Biochemist: A phenylalanine sits on a strand of our target, a bacterial family 2 glycosyltransferase protein, and a 66-residue minibinder lies against it.

The target sequence is MMKNQPLVSIITPFLNTETFIREAIESVLIQSYENWELLLVDDGSTDGSTAIAQEYASLYPEKVHYLDHDGHQNCGKSTSRNLGISKAKGKYIAFLDADDVFLPQKLEQQVAILESQPETGTGYGAHSTLA

The starting binder is QSSSNFMIGKIDGKLYVVRGNKLSPVTIEKVGDNYQLTIDDDDDDDDDDDYKTLTLTKEQLEILLR

The predicted pose of the binder on its target:
């Protein structure tokens, strides 16, 4: 069966990004690659970012997950990213900053590169999709 | 905050990273009680990208390697 797409865990740490985070999340929802989970890691936001992240987690409870530090603390971007890694279930891990977006085919293209790893130099030859 | 456009995964027991369309192996070095993953960045000399390395606990590294 050709349906076995590896799961990609997308980790998005965020802090006070209420004007950007919706667009970031929407760029994941439109991905041509469908087998993903999105881990939104709140680094102690005090603006509307928390409500927006929780809204999407409620709308897509099987795929979008809201994560927070104990006591809603600001712990730093690296710590928040690593919390996302600790909760990730995917074979592959991707990172998306809350003020950035993915292009619609980003996951599909990068998964294809990872899945096309040659077994030997004697197979069907070089992979021209690699730069 | 700088953005990083990469994906990390284990293939056949080894960690690889794709950045843009470039596939590279991940180098792992133990530093103190943690593990520093070095992401190869041969295409760009710009040092303002905070994602050139990841510093993980053993437990976090094991998640990437499961």
């Amino acid at each position: 069966m050709m349906k076995n797409q590896p799961l990609v865990s997308i980790i998005t740490p965020f802090l006070n990004t209420e004007t950007f985070i919706r667009e970031a999340i929407e760029s994941v929802l439109i991905q041509s690659y469908e087998n993903w989970e999105l881990l939104l890691v709140d680094d102690g936001s005090t603006d509307g970012s928390t409500a927006i992240a929780q809204e999407y987690a409620s709308l897509y409870p099987e795929k979008v997950h809201y994560l927070d530090h104990d006591g809603h603390q600001n712990c730093g971007k690296s710590t928040s990213r690593n919390l996302g890694i600790s909760k990730a279930k995917g074979k592959y891990i991707a990172f998306l900053d809350a003020d950035d977006v993915f292009l619609p085919q980003k996951l599909e293209q990068q998964v294809a590169i990872l899945e096309s790893q040659p077994e030997t130099g004697t197979g069907y030859g070089a992979h021209s999709t690699l730069a | 905050q700088s953005s990083s456009n990469f994906m990390i995964g284990k293939i056949d027991g080894k960690l690889y990273v794709v950045r843009g369309n470039k596939l590279s192996p991940v180098t792992i070095e133990k530093v103190g009680d943690n593990y520093q993953l070095t992401i190869d960045d041969d295409d760009d000399d710009d040092d303002d990208d905070d994602y050139k390395t990841l510093t993980l606990t053993k437990e976090q590294l094991e998640i990437l390697l499961r």

How do they meet?

Structural biologist: Every structure and binding effect here is computed, not measured. That phenylalanine, F95, touches F6 on the binder's first strand, while binder I8 hydrogen-bonds backbone to backbone with target I93. Binder M7 nestles among target V8, Y92, L107, Q110, V111 and L114. The binder's sixth strand and helix reach the target helix bearing R81, N82, I85 and S86. Each mutant is built on and compared with the incumbent, the best design so far.

Biochemist: Characterise the effect of Q1R with M7F on binding.

Structural biologist: Predicted binding is essentially unaltered, so the starting design stays. Position 1 makes no lasting contact either way. F7 keeps target V8, L107 and Q110, but trades Y92, V111 and L114 for A94, F102 and K106. The ring apparently finds different hydrophobic partners without net benefit.

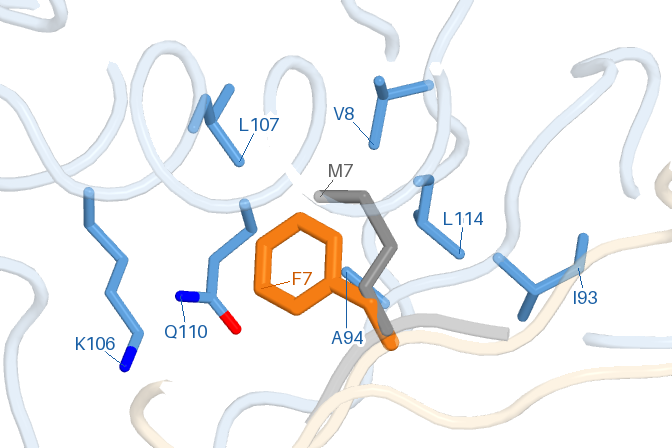
M7F, with the old side chain gray, the new one orange and target residues, including V8, A94, L107 and Q110, blue. Throughout, dashed lines are the polar contacts of just the one model drawn; the text follows the consensus of the predictions, so the two can differ.

Biochemist: Could N5G, F6M and K10L give the binder a tighter hold?

Structural biologist: Yes, the modelled hold is tighter, making this the incumbent. N5 only grazes target K106 and Q110, whereas the G5 backbone hydrogen-bonds to both. G5 and M6 also pair with the backbone of target F95, and L10 loses lysine's faint contacts. Better strand pairing is a plausible cause, though no mutation is isolated.

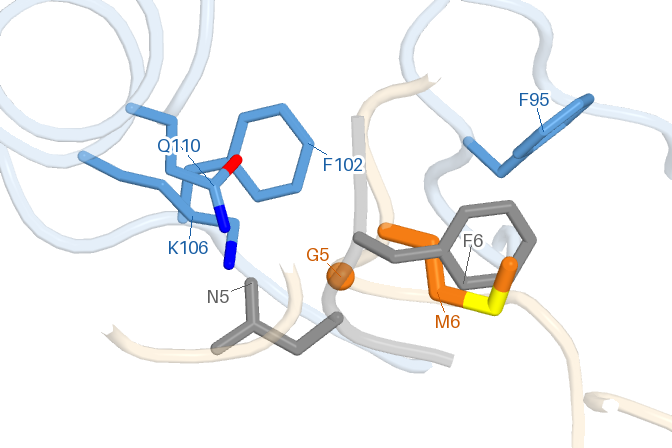
F6M and N5G beside target F95, F102, K106 and Q110.

Biochemist: Is M7R, I8K, L54V and I63V a gain-of-affinity combination?

Structural biologist: No, predicted affinity drops sharply, and the mutant cannot be placed reliably. In the incumbent, M7 and I8 meet largely hydrophobic surfaces, where burying charges would probably be costly. The valines also shorten side chains touching target R81, I85 and S86, so the blame may be shared.

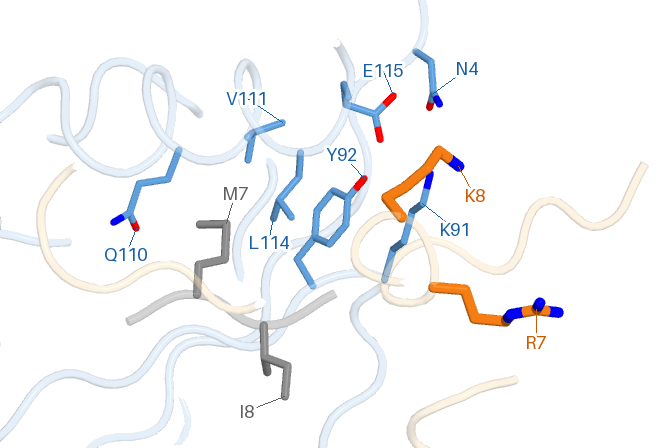
M7R and I8K laid onto the earlier pose, near target K91, Y92, Q110 and L114.

Biochemist: What do S3L and I8L do to binding?

Structural biologist: Binding is predicted to improve, and both carry forward. S3 touches target F95; L3 also reaches target R81, perhaps covering the ring and the arginine's aliphatic stem better. L8 keeps the backbone bond to I93 and the F95 contact, though it no longer leans on I93. Their contributions cannot be separated.

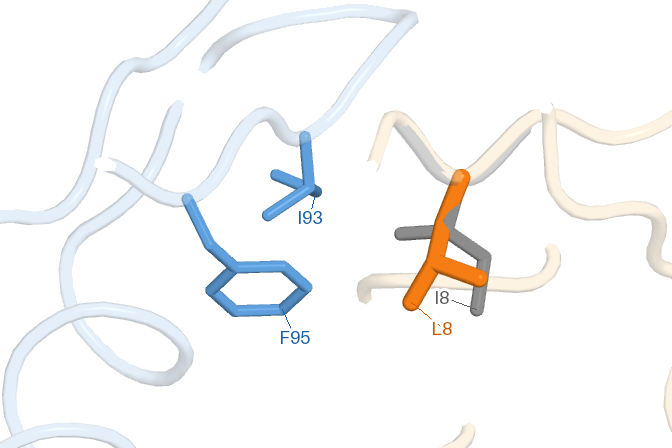
I8L next to target I93 and F95.

Biochemist: Could L3F and L23F tighten the hold?

Structural biologist: No, the computed hold stays similar, and neither is kept. F3 meets target R81 and F95 just as leucine does. F23 adds target L114 to the existing I113 and Q117 contacts. Both sites seem to accommodate a ring without rewarding it.

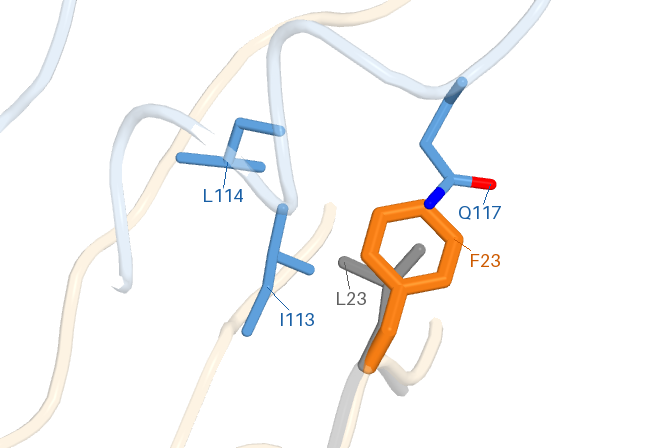
L23F beside target I113, L114 and Q117.

Biochemist: Does L64H with R66Q raise affinity?

Structural biologist: No, it greatly reduces predicted affinity. L64 rests against target I85 and I93, which histidine merely brushes. R66 lies along target K89 and hydrogen-bonds to the backbone of A88, K89 and G90, while glutamine holds none of them. New contacts elsewhere apparently cannot replace this hydrophobic and polar anchorage.

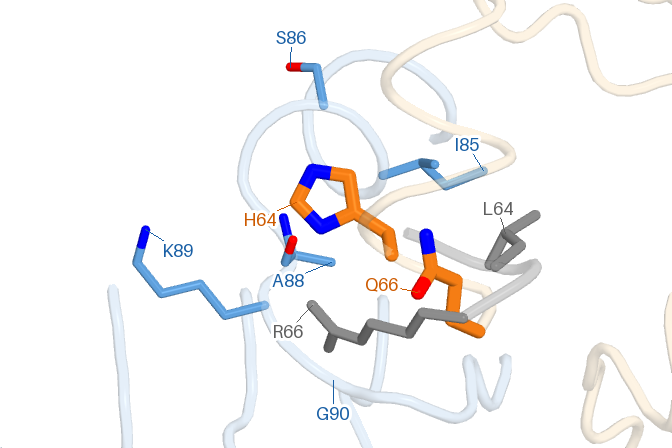
L64H and R66Q, with the old binder laid onto the new pose, near target I85, A88, K89 and G90.

Biochemist: Characterise the effect of D42R, D49P, D50I and T55I.

Structural biologist: Modelled binding improves, giving a new incumbent. The contacts do not explain why: the three loop positions have no stable target partner before or after, and I55 keeps threonine's backbone bond to target N82. Thinning the binder's aspartate run might ease charge repulsion, but that is conjecture.

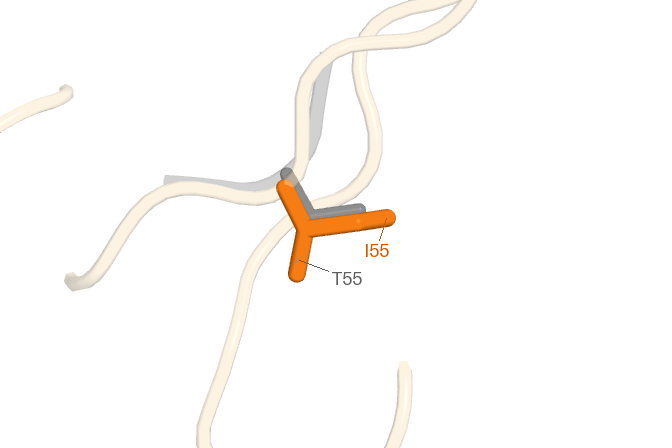
T55I, with no target residue close enough to be drawn.

Biochemist: Could D46T and L54I strengthen the grip?

Structural biologist: No, the expected grip is much the same, and the incumbent stands. Position 46 stays out of contact. Isoleucine at 54 exchanges target R81 for F95, and binder Q60 loses its hydrogen bond to target S86.

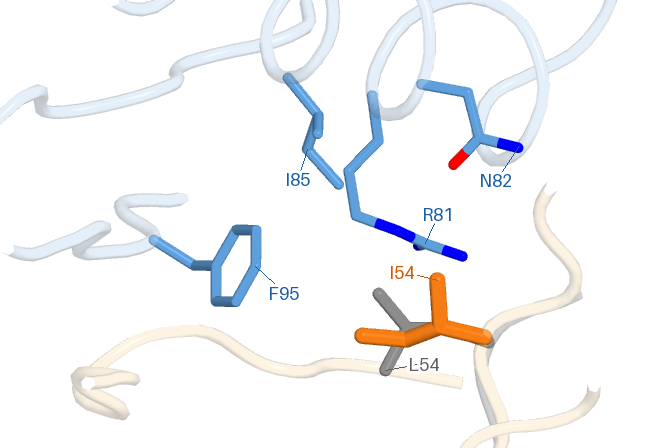
L54I among target R81, N82, I85 and F95.

Biochemist: Is affinity gained with V18E, L23E, L56F and R66E?

Structural biologist: No, predicted affinity falls steeply, and no trustworthy binding arrangement emerges. In the incumbent, V18 and L23 together cover target I113 and L114, an unlikely home for carboxylates. Glutamate at 66 also cannot donate arginine's hydrogen bond to the target A88 backbone, and F56 adds bulk near target N82 and I85. Any of these could contribute.

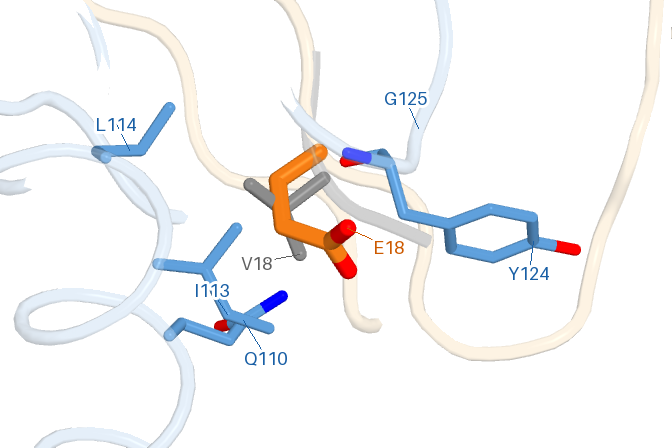
V18E near target Q110, I113 and L114.

Biochemist: How do D33E and L54I affect binding?

Structural biologist: Computed binding is about unchanged, so neither is adopted. Neither acid at 33 engages the target. I54 again swaps target R81 for F95, and binder Q60 lets go of target N82 and S86, suggesting that those contacts are dispensable in this setting.

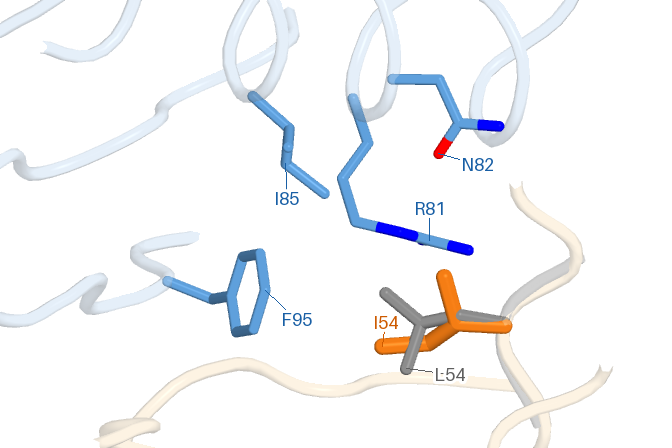
L54I with target R81, N82, I85 and F95.

Biochemist: Could L3Y, S4R, M6I and Q60E give a tighter hold?

Structural biologist: No, the predicted hold is far looser. Y3 keeps leucine's partners, and E60 hydrogen-bonds to target N82 instead of S86. R4 forms a salt bridge with target D100 but surrenders serine's contacts with L96 and D97. I6 touches target F95, yet both it and G5 lose their backbone pairing there. That loss may outweigh the salt bridge.

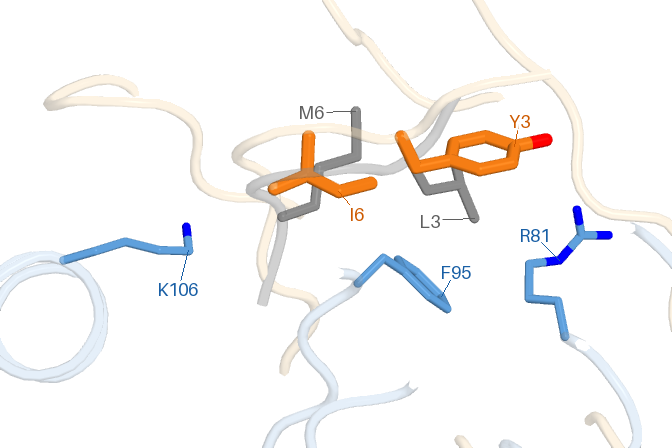
M6I and L3Y near target R81, F95 and K106.

Biochemist: Are M6K and K14Y gain-of-affinity mutations?

Structural biologist: No, together they cut modelled affinity severely. K6 retains the backbone bond to target F95, and position 14 is out of contact either way. Binder G20 and Q60 lose hydrogen bonds to target Q110 and S86. A charge beside F95 may be unwelcome, but the contacts hardly account for so large a drop.

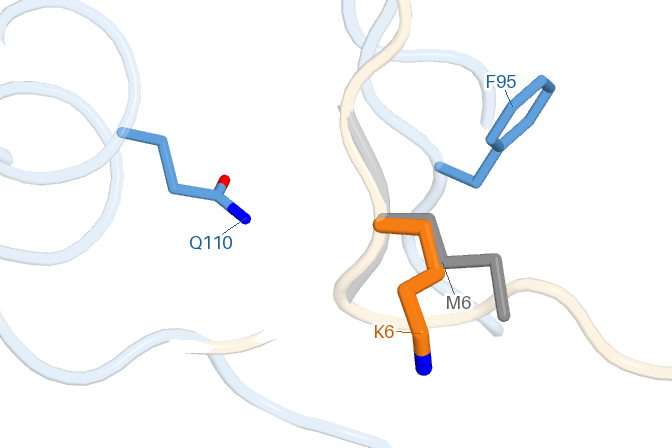
M6K beside target F95 and Q110.

Biochemist: Characterise the effect of Q1N with L3R.

Structural biologist: Predicted binding suffers. Position 1 still has no steady partner. R3 gives up leucine's contact with target F95 and brings its positive charge close to target R81, so repulsion and lost hydrophobic cover are the likely causes.

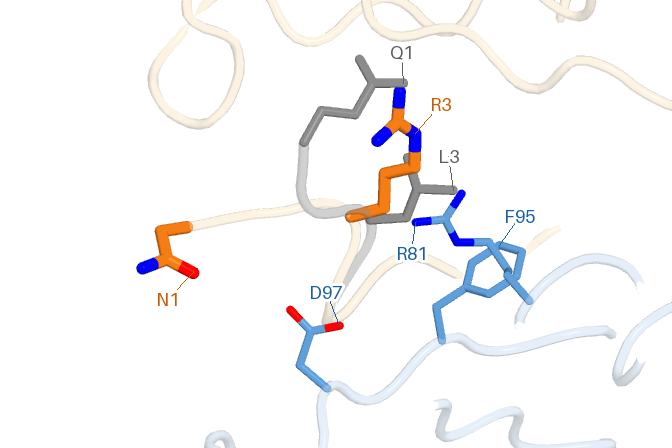
L3R and Q1N, with target R81, F95 and D97.

Biochemist: Could L10V, G20Q, L56S and I63S firm up the hold?

Structural biologist: No, the computed hold is much weaker. V10 loses a faint touch on target Y92, Q20 loses glycine's backbone bond to target Q110, and S63 only skims target S86, where isoleucine sits snugly. New hydrogen bonds, from S56 to target N82 and from binder V18 to Q110, seem insufficient compensation.

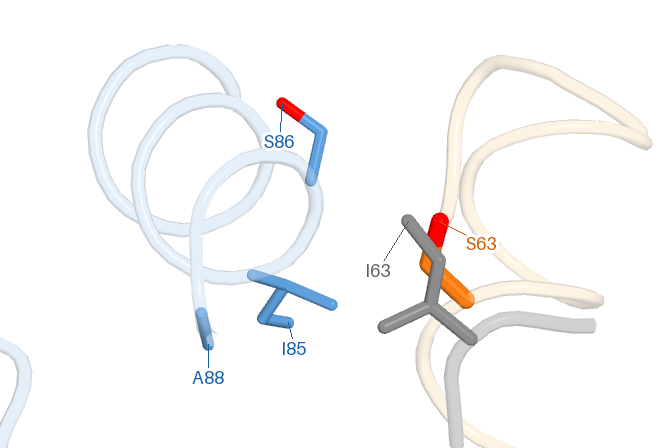
I63S near target I85, S86 and A88.

Biochemist: Do G5N, M6F and L8I increase affinity?

Structural biologist: No, they reduce predicted affinity. All three restore starting residues. I8 keeps leucine's contacts, but N5 and F6 lose the backbone pairing with target F95, and N5 also loses the bond to target K106. This supports the inference that glycine and methionine help seat the strand.

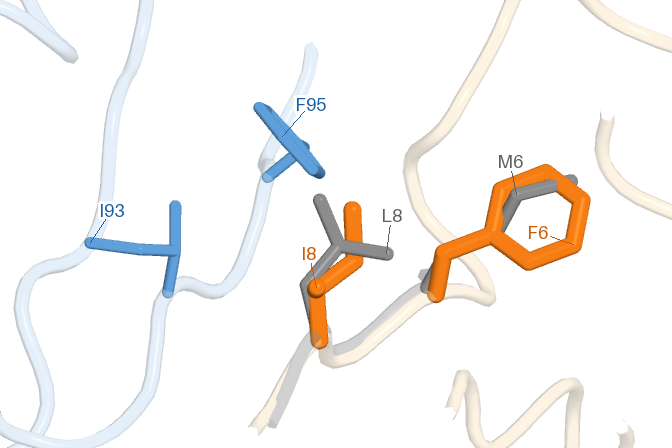
L8I and M6F beside target I93 and F95.

Biochemist: What effect do S2Q and L8P have on binding?

Structural biologist: Modelled binding suffers badly, and the binder shifts position. Q2 loses serine's hydrogen bond to target D97. P8 loses both target I93 and F95, and binder M7 slips from target V8 and A94. Proline lacks a backbone NH and fits strands poorly, which probably disrupts the pairing.

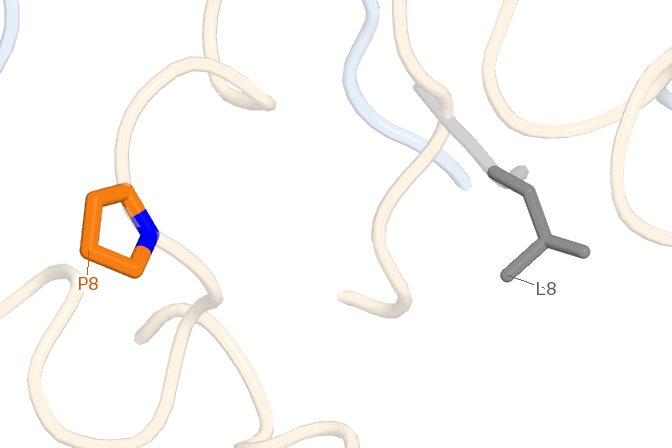
L8P, with the old binder laid onto the new pose and no target residue near enough to be drawn.

Biochemist: Could S24L and L54M give a tighter hold?

Structural biologist: No, the predicted hold stays similar, and the incumbent remains. Position 24 stays clear of the target. M54 spans both target R81 and F95, where leucine reaches only R81, while binder S4 loses target L96. Position 54 seems tolerant of several hydrophobic shapes.

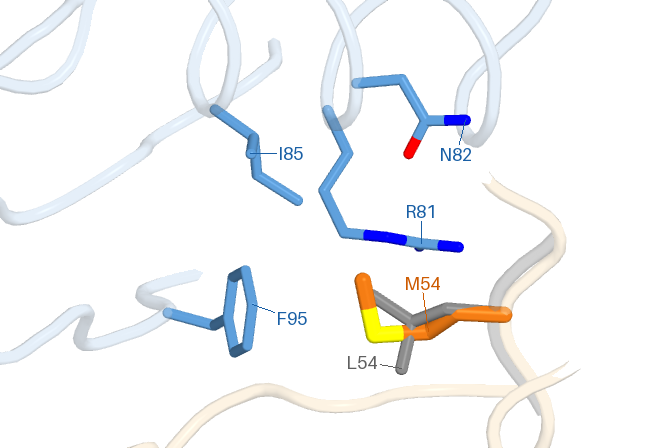
L54M among target R81, N82, I85 and F95.

Biochemist: Which design is best overall?

Structural biologist: The one carrying S3L, N5G, F6M, I8L, K10L, D42R, D49P, D50I and T55I. It is predicted to bind far better than the start, with a confidently modelled interface.

Its sequence is QSLSGMMLGLIDGKLYVVRGNKLSPVTIEKVGDNYQLTIDDRDDDDDDPIYKTLILTKEQLEILLR

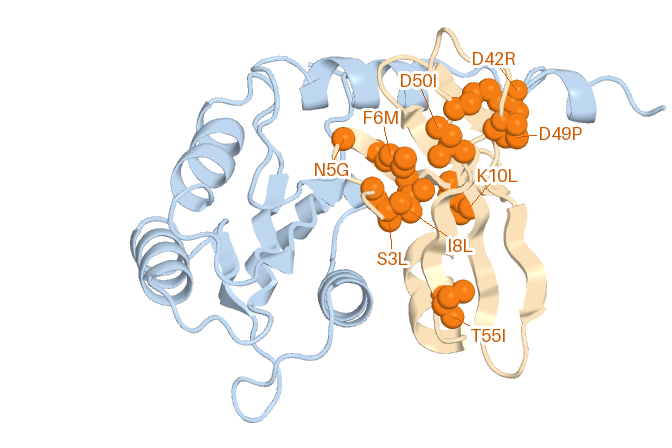
The whole final complex, with the target pale blue, the binder pale orange and side chains that differ from the start as orange spheres.

Biochemist: What does this target want from a binder?

Structural biologist: The predictions favor a strand paired with target I93 and F95, with glycine at binder position 5, methionine at 6 and leucine at 8. Position 7 suits methionine or phenylalanine against target V8 and L107, and position 3 suits leucine or phenylalanine over target R81 and F95. Serines at 2 and 4 supply hydrogen bonds around target D97 and D100.

On the flanks, they favor hydrophobic residues at binder 18 and 23 against target I113 and L114, with G20 bonding to target Q110. Binder 54, 63 and 64 suit aliphatic side chains along the target's R81 helix, with R66 reaching the backbone of target A88. A less acidic binder loop may also help.

Since the mutations come in groups, the warnings are inferences: avoid proline in the pairing strand, positive charge at binder 3, charges at 6, 7, 8, 18 or 23, and polar replacements at 63 or 64.